# Shaping an antibody against the toxin CcdB

A loop tryptophan is the most distinctive residue of this site on CcdB, a toxin from Enterobacterales. Our binder is an antibody Fv. All structures and binding effects here come from computation, not measurement.

Target: MSQFDVYRNPSVKSNPLWPYYLIIQHDYFEDLSTRLVVPLVSKNDLSLNQKRITPLVNVNGADYYVFTPAMTFLDAKKINKMDFVCNVTASRSEIISAFDALLTNT

Starting design: VH: QVQLQQSGPEDVKPGASVKISCKASGYSLTDSGYSLNWVKQSPGKGLEWLAHIESDGEIGYNPSLKSRATLTVDKSSSTVYLELRSLTSEDSSVYYCARLPLADSGTGDSYWGQGTTVTVSS VL: DIVMTQTPSSLPVSLGDQASISCRSSQSFDGFLASFIVEWYLQKPGQSPKLLIYKASNRASGVPDRFSGSGSGTDFTLKISRVEAEDLGIYYCFQPLFKPFTFGAGTKLELK

Predicted starting complex, target first:
């Protein structure tokens, strides 16, 4: 599993609202037991004011908000490779800028 | 101060179309933190969200409209329109326009028009 | 669609009573601004709806402090500490986050 990998959310409790999550943790720290992750939510499912901190990425031909305010962590052992969907490294600049905005207002 | 003035009552026959309006004053439709919404209230029933336009011009519809509705904007008059087509008796309702806060907005005010009564009768 | 289930559908009271109205969502809002999304509206007879509570617990401008909102996840509550005559009408909970946005079916607050 690598930075900017997108996985299916396996939780039946929460996957109706956020079907995917994105790994934001840099690969240099891959030996840590946890991964910082951010939920992805369909563009068609939300109406948001704070779009500067919620950039879009494309997953399977559909647009998703990277919902940075809901950043969390997962146990790395519980991330199943069978749930892998794609990698969105092409959107790195927008994703990192969203975290800069959220964390420092820059 | 924010005001929403809606068009007057409509009496129409089944299968016809109606176009109702909401004139906004005291704010710009492009002001952030809010959207302009259409909400239906049937007799003896609750409220149903129908459609909105966001401050960036993005328009959303409730799938319950089954593509029978079109929301349009005249920016020069700050007027929002809702056209409803192929009307049935189930469309007989009061239709509100409302300036509602977005979920992640820092403000908690709502502004509602007076309602437009649409009656569909044969 | 997210279903917002209100209970009770009718709430008979005497003036001065406490009142409590429940709203349960069909999906959890945890992790999606749960404290920031559920709203409560009052529609008095012959009037348009009016916002009472936003972000689950914040009173809108001009709303008396006898109104309070609480809740998280799937379960949200509106409380009125001492019902007054101007509080009578129909209360709706609302989720403004996930399209289509949805109201509860309403709770009619009425005199016994």
């Amino acid at each position: 599993m690598s930075q900017f990998d997108v996985y299916r959310n396996p939780s039946v409790k929460s996957n109706p609202l956020w079907p995917y999550y994105l790994i934001i943790q840099h690969d240099y720290f891959e030996d840590l037991s946890t991964r910082l992750v951010v939920p992805l939510v369909s563009k068609n499912d939300l109406s948001l004011n704070q779009k500067r901190i919620t950039p879009l990425v494309n997953v399977n031909g559909a647009d998703y908000y990277v919902f940075t305010p809901a950043m969390t962590f997962l146990d790395a052992k519980k991330i199943n490779k069978m749930d892998f969907v794609c990698n969105v490294t092409a959107s790195r600049s927008e994703i990192i800028s969203a975290f800069d905005a959220l964390l420092t207002n820059t | 101060q924010v005001q929403l003035q809606q068009s007057g009552p409509e009496d129409v026959k089944p299968g016809a179309s109606v176009k109702i309006s909401c004139k906004a004053s005291g704010y710009s439709l492009t002001d952030s933190g809010y959207s302009l919404n259409w909400v239906k209230q049937s007799p003896g029933k609750g409220l149903e969200w129908l459609a909105h336009i966001e401050s960036d011009g993005e328009i959303g519809y409730n799938p319950s409209l089954k593509s029978r509705a079109t929301l349009t904007v005249d920016k020069s008059s700050s007027t929002v329109y809702l056209e409803l087509r192929s009307l049935t008796s189930e469309d007989s309702s009061v239709y509100y326009c409302a300036r509602l806060p977005l979920a992640d907005s820092g403000t908690g005010d709502s502004y509602w028009g007076q309602g437009t009564t649409v009656t569909v009768s044969s | 669609d997210i279903v917002m289930t209100q209970t009770p559908s009718s709430l008979p009271v005497s003036l001065g009573d406490q009142a409590s109205i429940s709203c349960r969502s069909s999906q959890s809002f945890d992790g999606f601004l749960a404290s920031f999304i559920v709203e409560w509206y009052l529609q008095k007879p012959g009037q348009s709806p009016k916002l009472l509570i936003y972000k689950a617990s914040n009173r809108a401008s001009g709303v008396p402090d006898r109104f309070s909102g609480s809740g998280s996840g799937t379960d949200f509550t509106l409380k009125i500490s001492r019902v007054e005559a101007e509080d009578l009408g129909i209360y709706y909970c609302f989720q403004p986050l996930f399209k289509p946005f949805t109201f509860g079916a309403g709770t009619k607050l009425e005199l016994k």

H: and L: mark the binder's heavy and light chains, each numbered sequentially, and unprefixed residues are the target's. Each mutant is compared with the parent sequence, the best design so far.

Initially, the light chain faces that tryptophan, W18, along with L17, F67 and D45–S47, while the heavy chain meets S47–K51.

## 1. L:F32W

Q: What does a larger ring in CDR-L1 do?

A: L:F32W ranks about the same, so the parent sequence stays. Phenylalanine lies against L17, W18 and F67, whereas tryptophan meets F67, P69 and A70, apparently trading one nonpolar patch for another.

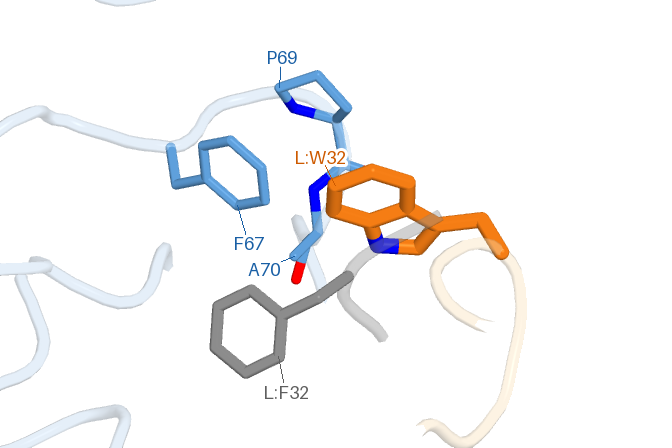
L:F32W near F67, P69 and A70, with the old binder overlaid on the new pose (old side chain gray, new orange, target blue). These views use one predicted model apiece and draw its polar contacts as dashes; the discussion ignores those that don't recur across predictions.

## 2. L:G31Y/L:F32L/L:K99Y

Q: What if two tyrosines and a leucine enter CDR-L1 and CDR-L3?

A: Predicted binding is stronger, and this mutant becomes the parent sequence. L:Y31 reaches S14, where glycine only grazed F67 and A70. L:L32 keeps the phenylalanine's partners and adds P39 and V41. L:Y99 retains the backbone hydrogen bond to D45 and adds contact with L46. Broader nonpolar coverage may explain the gain, though no substitution is isolated.

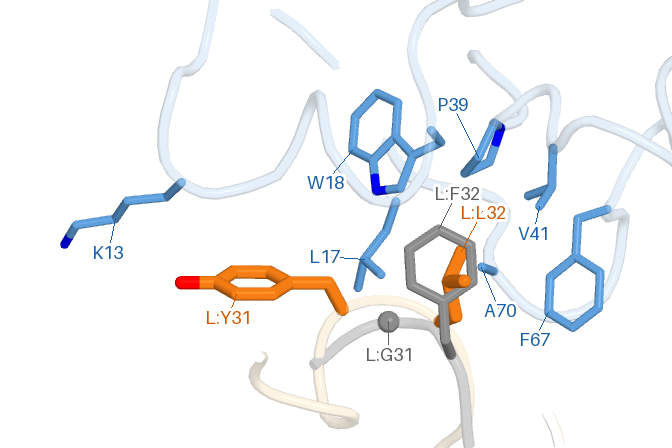
L:F32L/L:G31Y with L17, W18, P39, V41 and F67.

## 3. H:S35D/L:L32N/L:L97S

Q: How do polar replacements in CDR-H1, CDR-L1 and CDR-L3 fare?

A: The mutant ranks worse and is dropped. L:N32 gives up the leucine's hydrophobic contacts and only brushes A70. L:S97 keeps the backbone bond to S47 but loses L46. Neither residue at H:35 holds a steady contact. Lost nonpolar packing is a plausible cause, though heavy-chain hydrogen bonds to S47 and N49 also disappear.

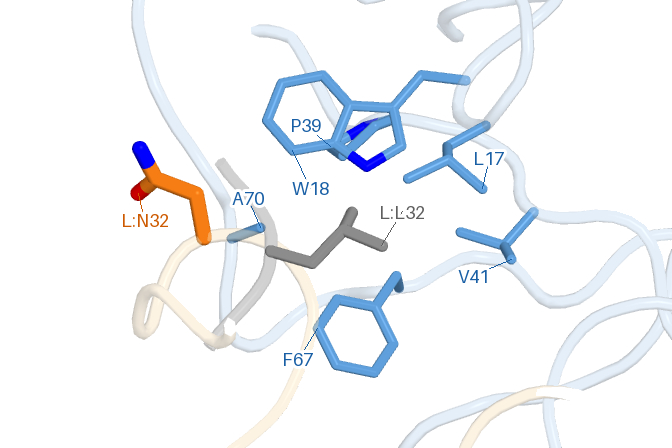
L:L32N with L17, W18, P39, V41, F67 and A70.

## 4. H:E54I/H:L102A/L:L97S

Q: What happens when CDR-H2 loses a charge while CDR-H3 and CDR-L3 each lose a leucine?

A: Computed binding goes up, and all three substitutions carry forward. H:I54 surrenders a hydrogen bond to S47 and a salt bridge to K51, but H:E58 now pairs with that lysine. H:A102 still touches N49, whose backbone partner on the binder changes from H:G33 to H:S32 and H:Y34. L:S97 again keeps its S47 bond while losing L46. These rearranged polar contacts may account for the gain.

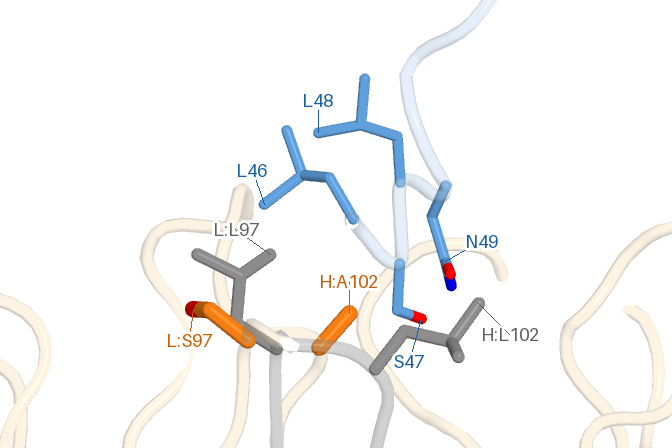
L:L97S/H:L102A beside L46, S47, L48 and N49.

## 5. H:S35D/L:D30Q/L:I37D

Q: Does it matter if CDR-H1 and CDR-L1 change at positions with no steady target contact?

A: This mutant ranks better and is the new parent sequence. H:D35 now hydrogen-bonds to N49, whose amide suits a carboxylate partner. The H:S55 backbone also bonds to N49, replacing H:S32 and H:Y34. L:Q30 skims S14 and W18, and L:D37 makes no steady contact, yet L:F29 gains L17 and L:Y31 gains N9. The credit belongs to the set.

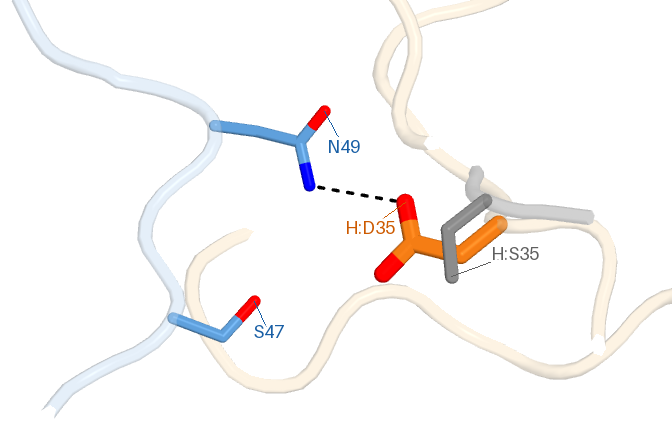
H:S35D near S47 and N49.

## 6. L:Y31G/L:S97L/L:Y99K

Q: What if one CDR-L1 and two CDR-L3 positions return to their starting residues?

A: Predicted binding is weaker, so the parent sequence stands. L:Y31 had spread across N9, S14, W18, Y21 and P39, while glycine merely grazes W18. L:L97 regains L46 but loses the S47 backbone bond, and L:K99 preserves the hydrogen bonds to D45 and S47. The missing ring at L:31 is a likely contributor.

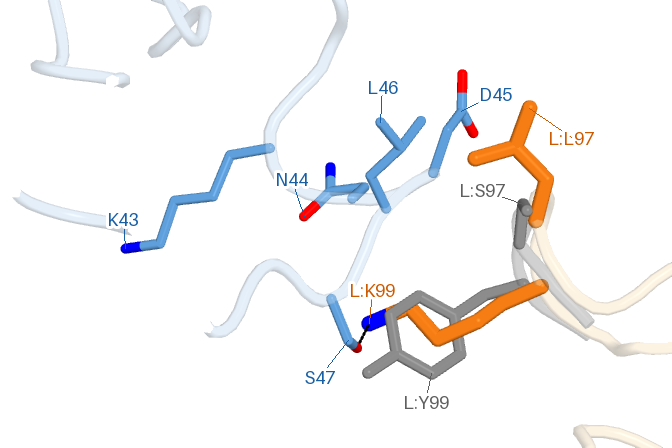
L:Y99K/L:S97L along K43, N44, D45, L46 and S47.

## 7. L:L32N

Q: What does this CDR-L1 asparagine do alone?

A: With L:L32N, computed binding goes down, and the leucine stays. It rests against P39 and T72. Asparagine hydrogen-bonds to T72 but leaves P39, and neighbouring L:Y31 loses N9, S14 and Y21. The new bond seemingly cannot repay the lost packing.

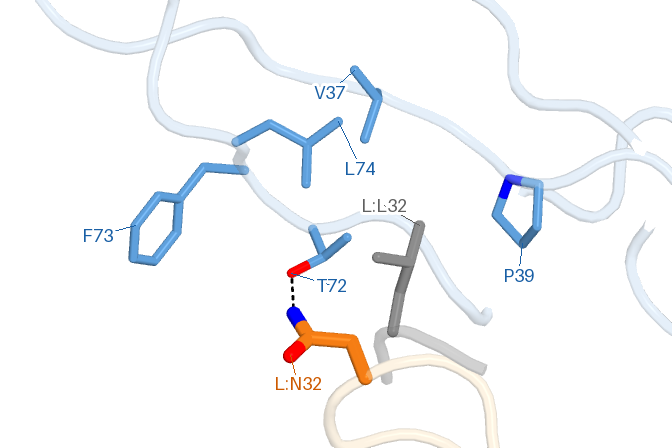
L:L32N near P39, T72 and L74.

## 8. H:S32H/L:Y31N/L:Y99V

Q: How does a CDR-H1 histidine combine with smaller residues at L:31 and L:99?

A: The mutant ranks far worse and is discarded. No reliable pose emerges, so its contacts are unknown. H:S32 had only brushed N49, whereas the tyrosines covered the W18 region and L46–S47, which makes their removal the likelier cause.

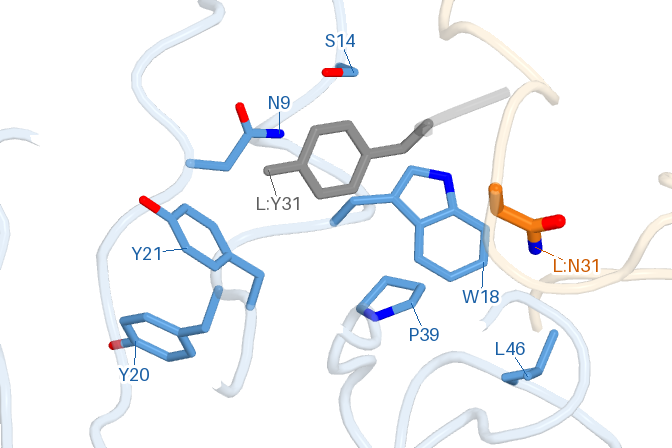
L:Y31N overlaid on the parent's pose, with N9, S14, W18, Y21 and P39.

## 9. L:A34G/L:F98E/L:Y99M

Q: What follows when CDR-L1 loses a methyl group and CDR-L3 loses two rings?

A: Predicted binding is much weaker, and the parent sequence remains. Again the pose is too uncertain to read. L:A34 had touched W18 and F67, L:F98 had covered L17, W18, D45 and L46, and L:Y99 had lain along L46 and S47. Glutamate at L:98 would put a negative charge among hydrophobic groups and beside D45, a plausible but unisolated penalty.

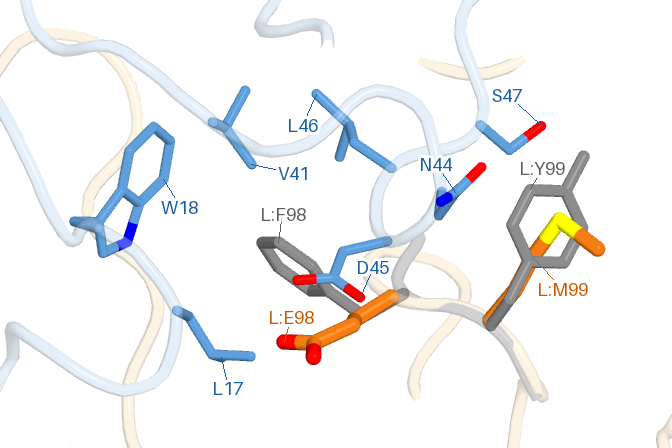
L:F98E/L:Y99M overlaid on the parent's pose, with L17, W18, D45, L46 and S47.

## 10. L:Y31G

Q: What does removing the CDR-L1 tyrosine do by itself?

A: L:Y31G ranks far worse and is not kept. Glycine makes only glancing contact with S14 and W18. L:L32 shifts toward the vacated N9 and Y21, abandoning P39 and T72. The ring probably both covers target surface and positions its loop. The contacts do not explain why mutant 6, which includes this substitution, loses less.

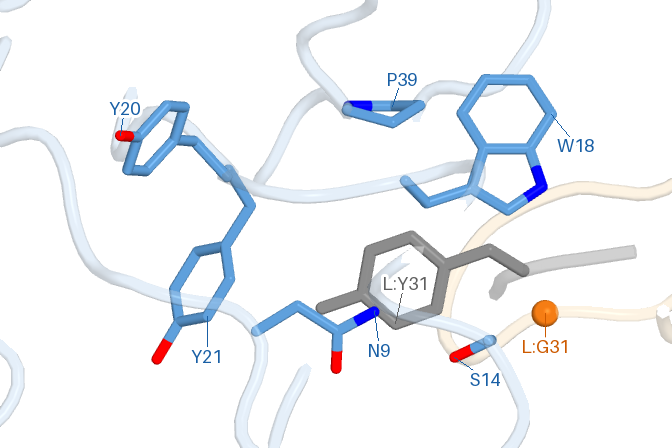
L:Y31G with N9, S14, W18, Y21 and P39.

## 11. H:S32Q/H:D104L/L:F29I

Q: What comes of a leucine in CDR-H3, a glutamine in CDR-H1 and an isoleucine in CDR-L1?

A: Computed binding falls sharply, leaving the parent sequence in place. H:D104 hydrogen-bonds to the backbone of N49 and Q50. Leucine touches L48, Q50 and F67, but its side chain cannot make such bonds. L:I29 largely loses the phenylalanine's hold on L17, while H:Q32, like serine, hardly meets N49. Either loss could contribute.

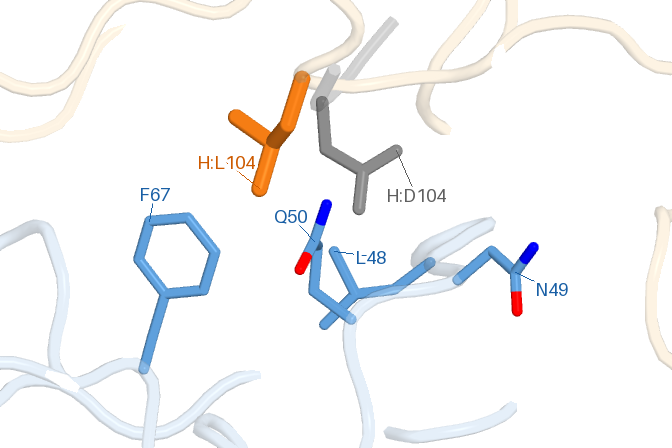
H:D104L beside L48, N49, Q50 and F67.

## 12. L:F101L

Q: What if the CDR-L3 phenylalanine beside S47 becomes leucine?

A: L:F101L ranks better and joins the parent sequence. The ring touched S47, while leucine has no steady target contact. Elsewhere, the L:F29 backbone bonds to W18, L:L32 reaches L74 and L:A34 reaches A70, although contacts with Y21, P39 and T72 are lost. The benefit may be indirect, through a resettling of CDR-L1.

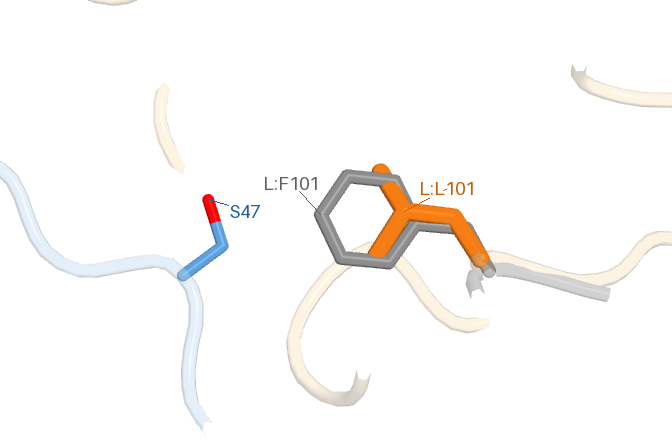
L:F101L near S47.

## 13. L:P96N

Q: How does the design respond to asparagine in place of a CDR-L3 proline?

A: Predicted binding weakens greatly, so the proline stays. It scarcely touches S47. L:N96 makes a backbone hydrogen bond to N49, but in a different binding pose. Proline restricts backbone motion, so it may hold this loop in a useful shape.

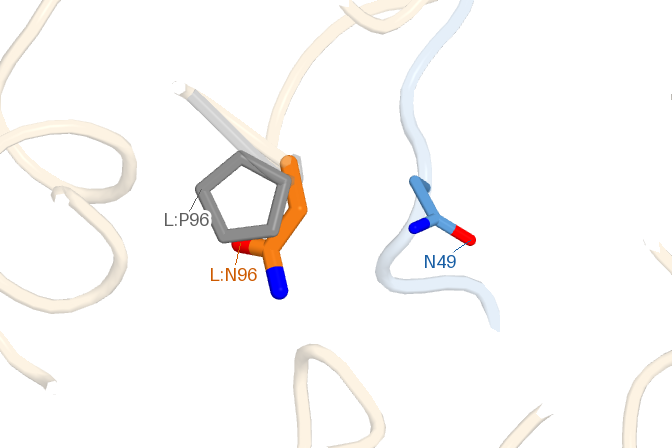
L:P96N near N49, with the old binder overlaid on the new pose.

## 14. H:D104G/H:S105I/L:F98Y

Q: What if CDR-H3 takes glycine and isoleucine while a CDR-L3 ring gains a hydroxyl?

A: This mutant ranks far worse and is set aside. H:G104 loses the aspartate's contacts, including its bonds to the N49 and Q50 backbone, though H:I105 presses on both residues more than serine did. L:Y98 keeps L17, D45 and L46 but loses V41. As in mutant 11, nonpolar contact does not appear to replace the aspartate's bonds.

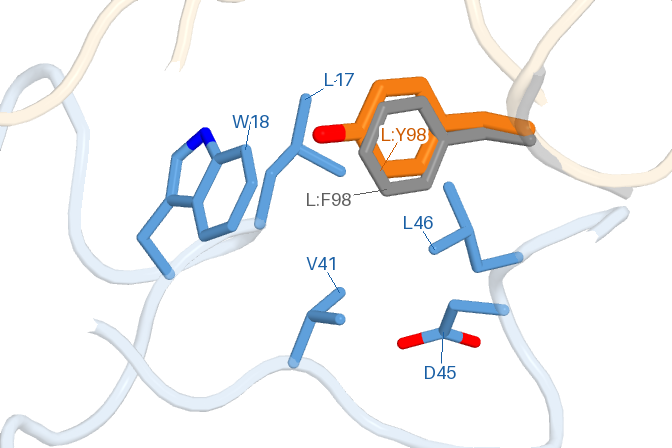
L:F98Y with L17, W18, V41, D45 and L46.

## 15. L:Y31G

Q: How does this CDR-L1 substitution fare now that L:L101 is present?

A: Computed binding again drops steeply, and the tyrosine stays. Its contacts with N9, S14, W18 and P39 vanish, as does the L:F29 backbone bond to W18, supporting the idea that the ring organizes its loop.

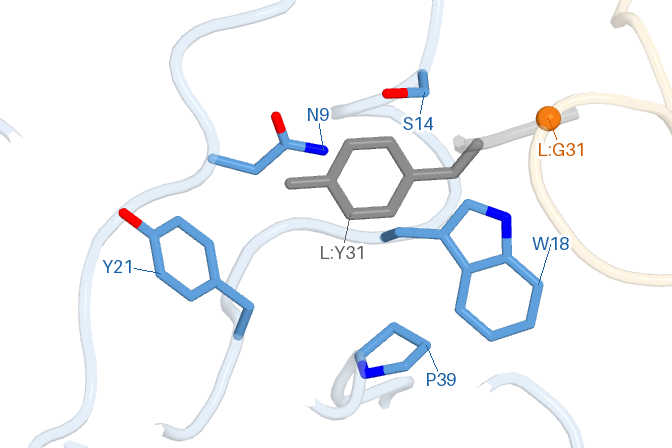
L:Y31G with N9, S14, W18, Y21 and P39.

## What the predictions favor

The best design is mutant 12, which ranks far better than the start and has a confidently modelled interface. It carries H:S35D/H:E54I/H:L102A and L:D30Q/L:G31Y/L:F32L/L:I37D/L:L97S/L:K99Y/L:F101L.

Final design: VH: QVQLQQSGPEDVKPGASVKISCKASGYSLTDSGYDLNWVKQSPGKGLEWLAHIISDGEIGYNPSLKSRATLTVDKSSSTVYLELRSLTSEDSSVYYCARLPAADSGTGDSYWGQGTTVTVSS VL: DIVMTQTPSSLPVSLGDQASISCRSSQSFQYLLASFDVEWYLQKPGQSPKLLIYKASNRASGVPDRFSGSGSGTDFTLKISRVEAEDLGIYYCFQPSFYPLTFGAGTKLELK

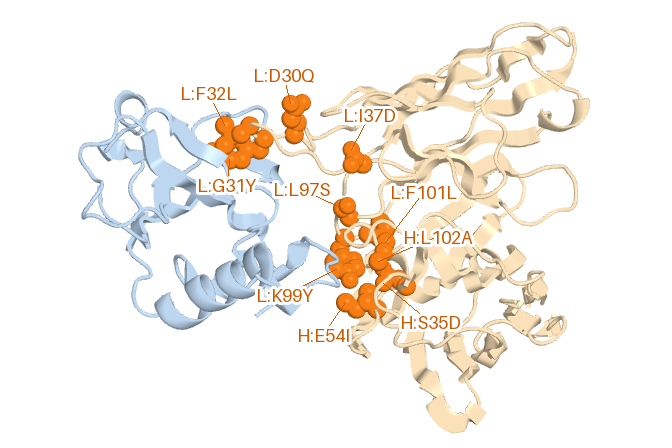
The final complex, with the target pale blue, the binder pale orange and side chains differing from the start as orange spheres.

Around L17 and W18, the predictions favor aromatic and nonpolar coverage. The clearest cases are tyrosine at L:31 and a hydrophobic side chain such as leucine at L:32. L:F29, L:F98 and L:Y99 extend that coverage, though their support comes from combined substitutions. In CDR-L3, the predictions favor proline at L:96 and leucine over phenylalanine at L:101, with L:S97 and L:Y99 making backbone bonds to S47 and D45.

Along N49–K51, they favor polar partners: H:D35 and H:S55 for N49, H:D104 for the N49–Q50 backbone, and H:D56 and H:E58 for K51. The H:104 aspartate is never tested alone, but both mutants lacking it rank far worse.

On these predictions, avoid stripping the ring from L:31, putting asparagine at L:32 or L:96, or giving up the hydrogen bonds of H:104 for nonpolar contact.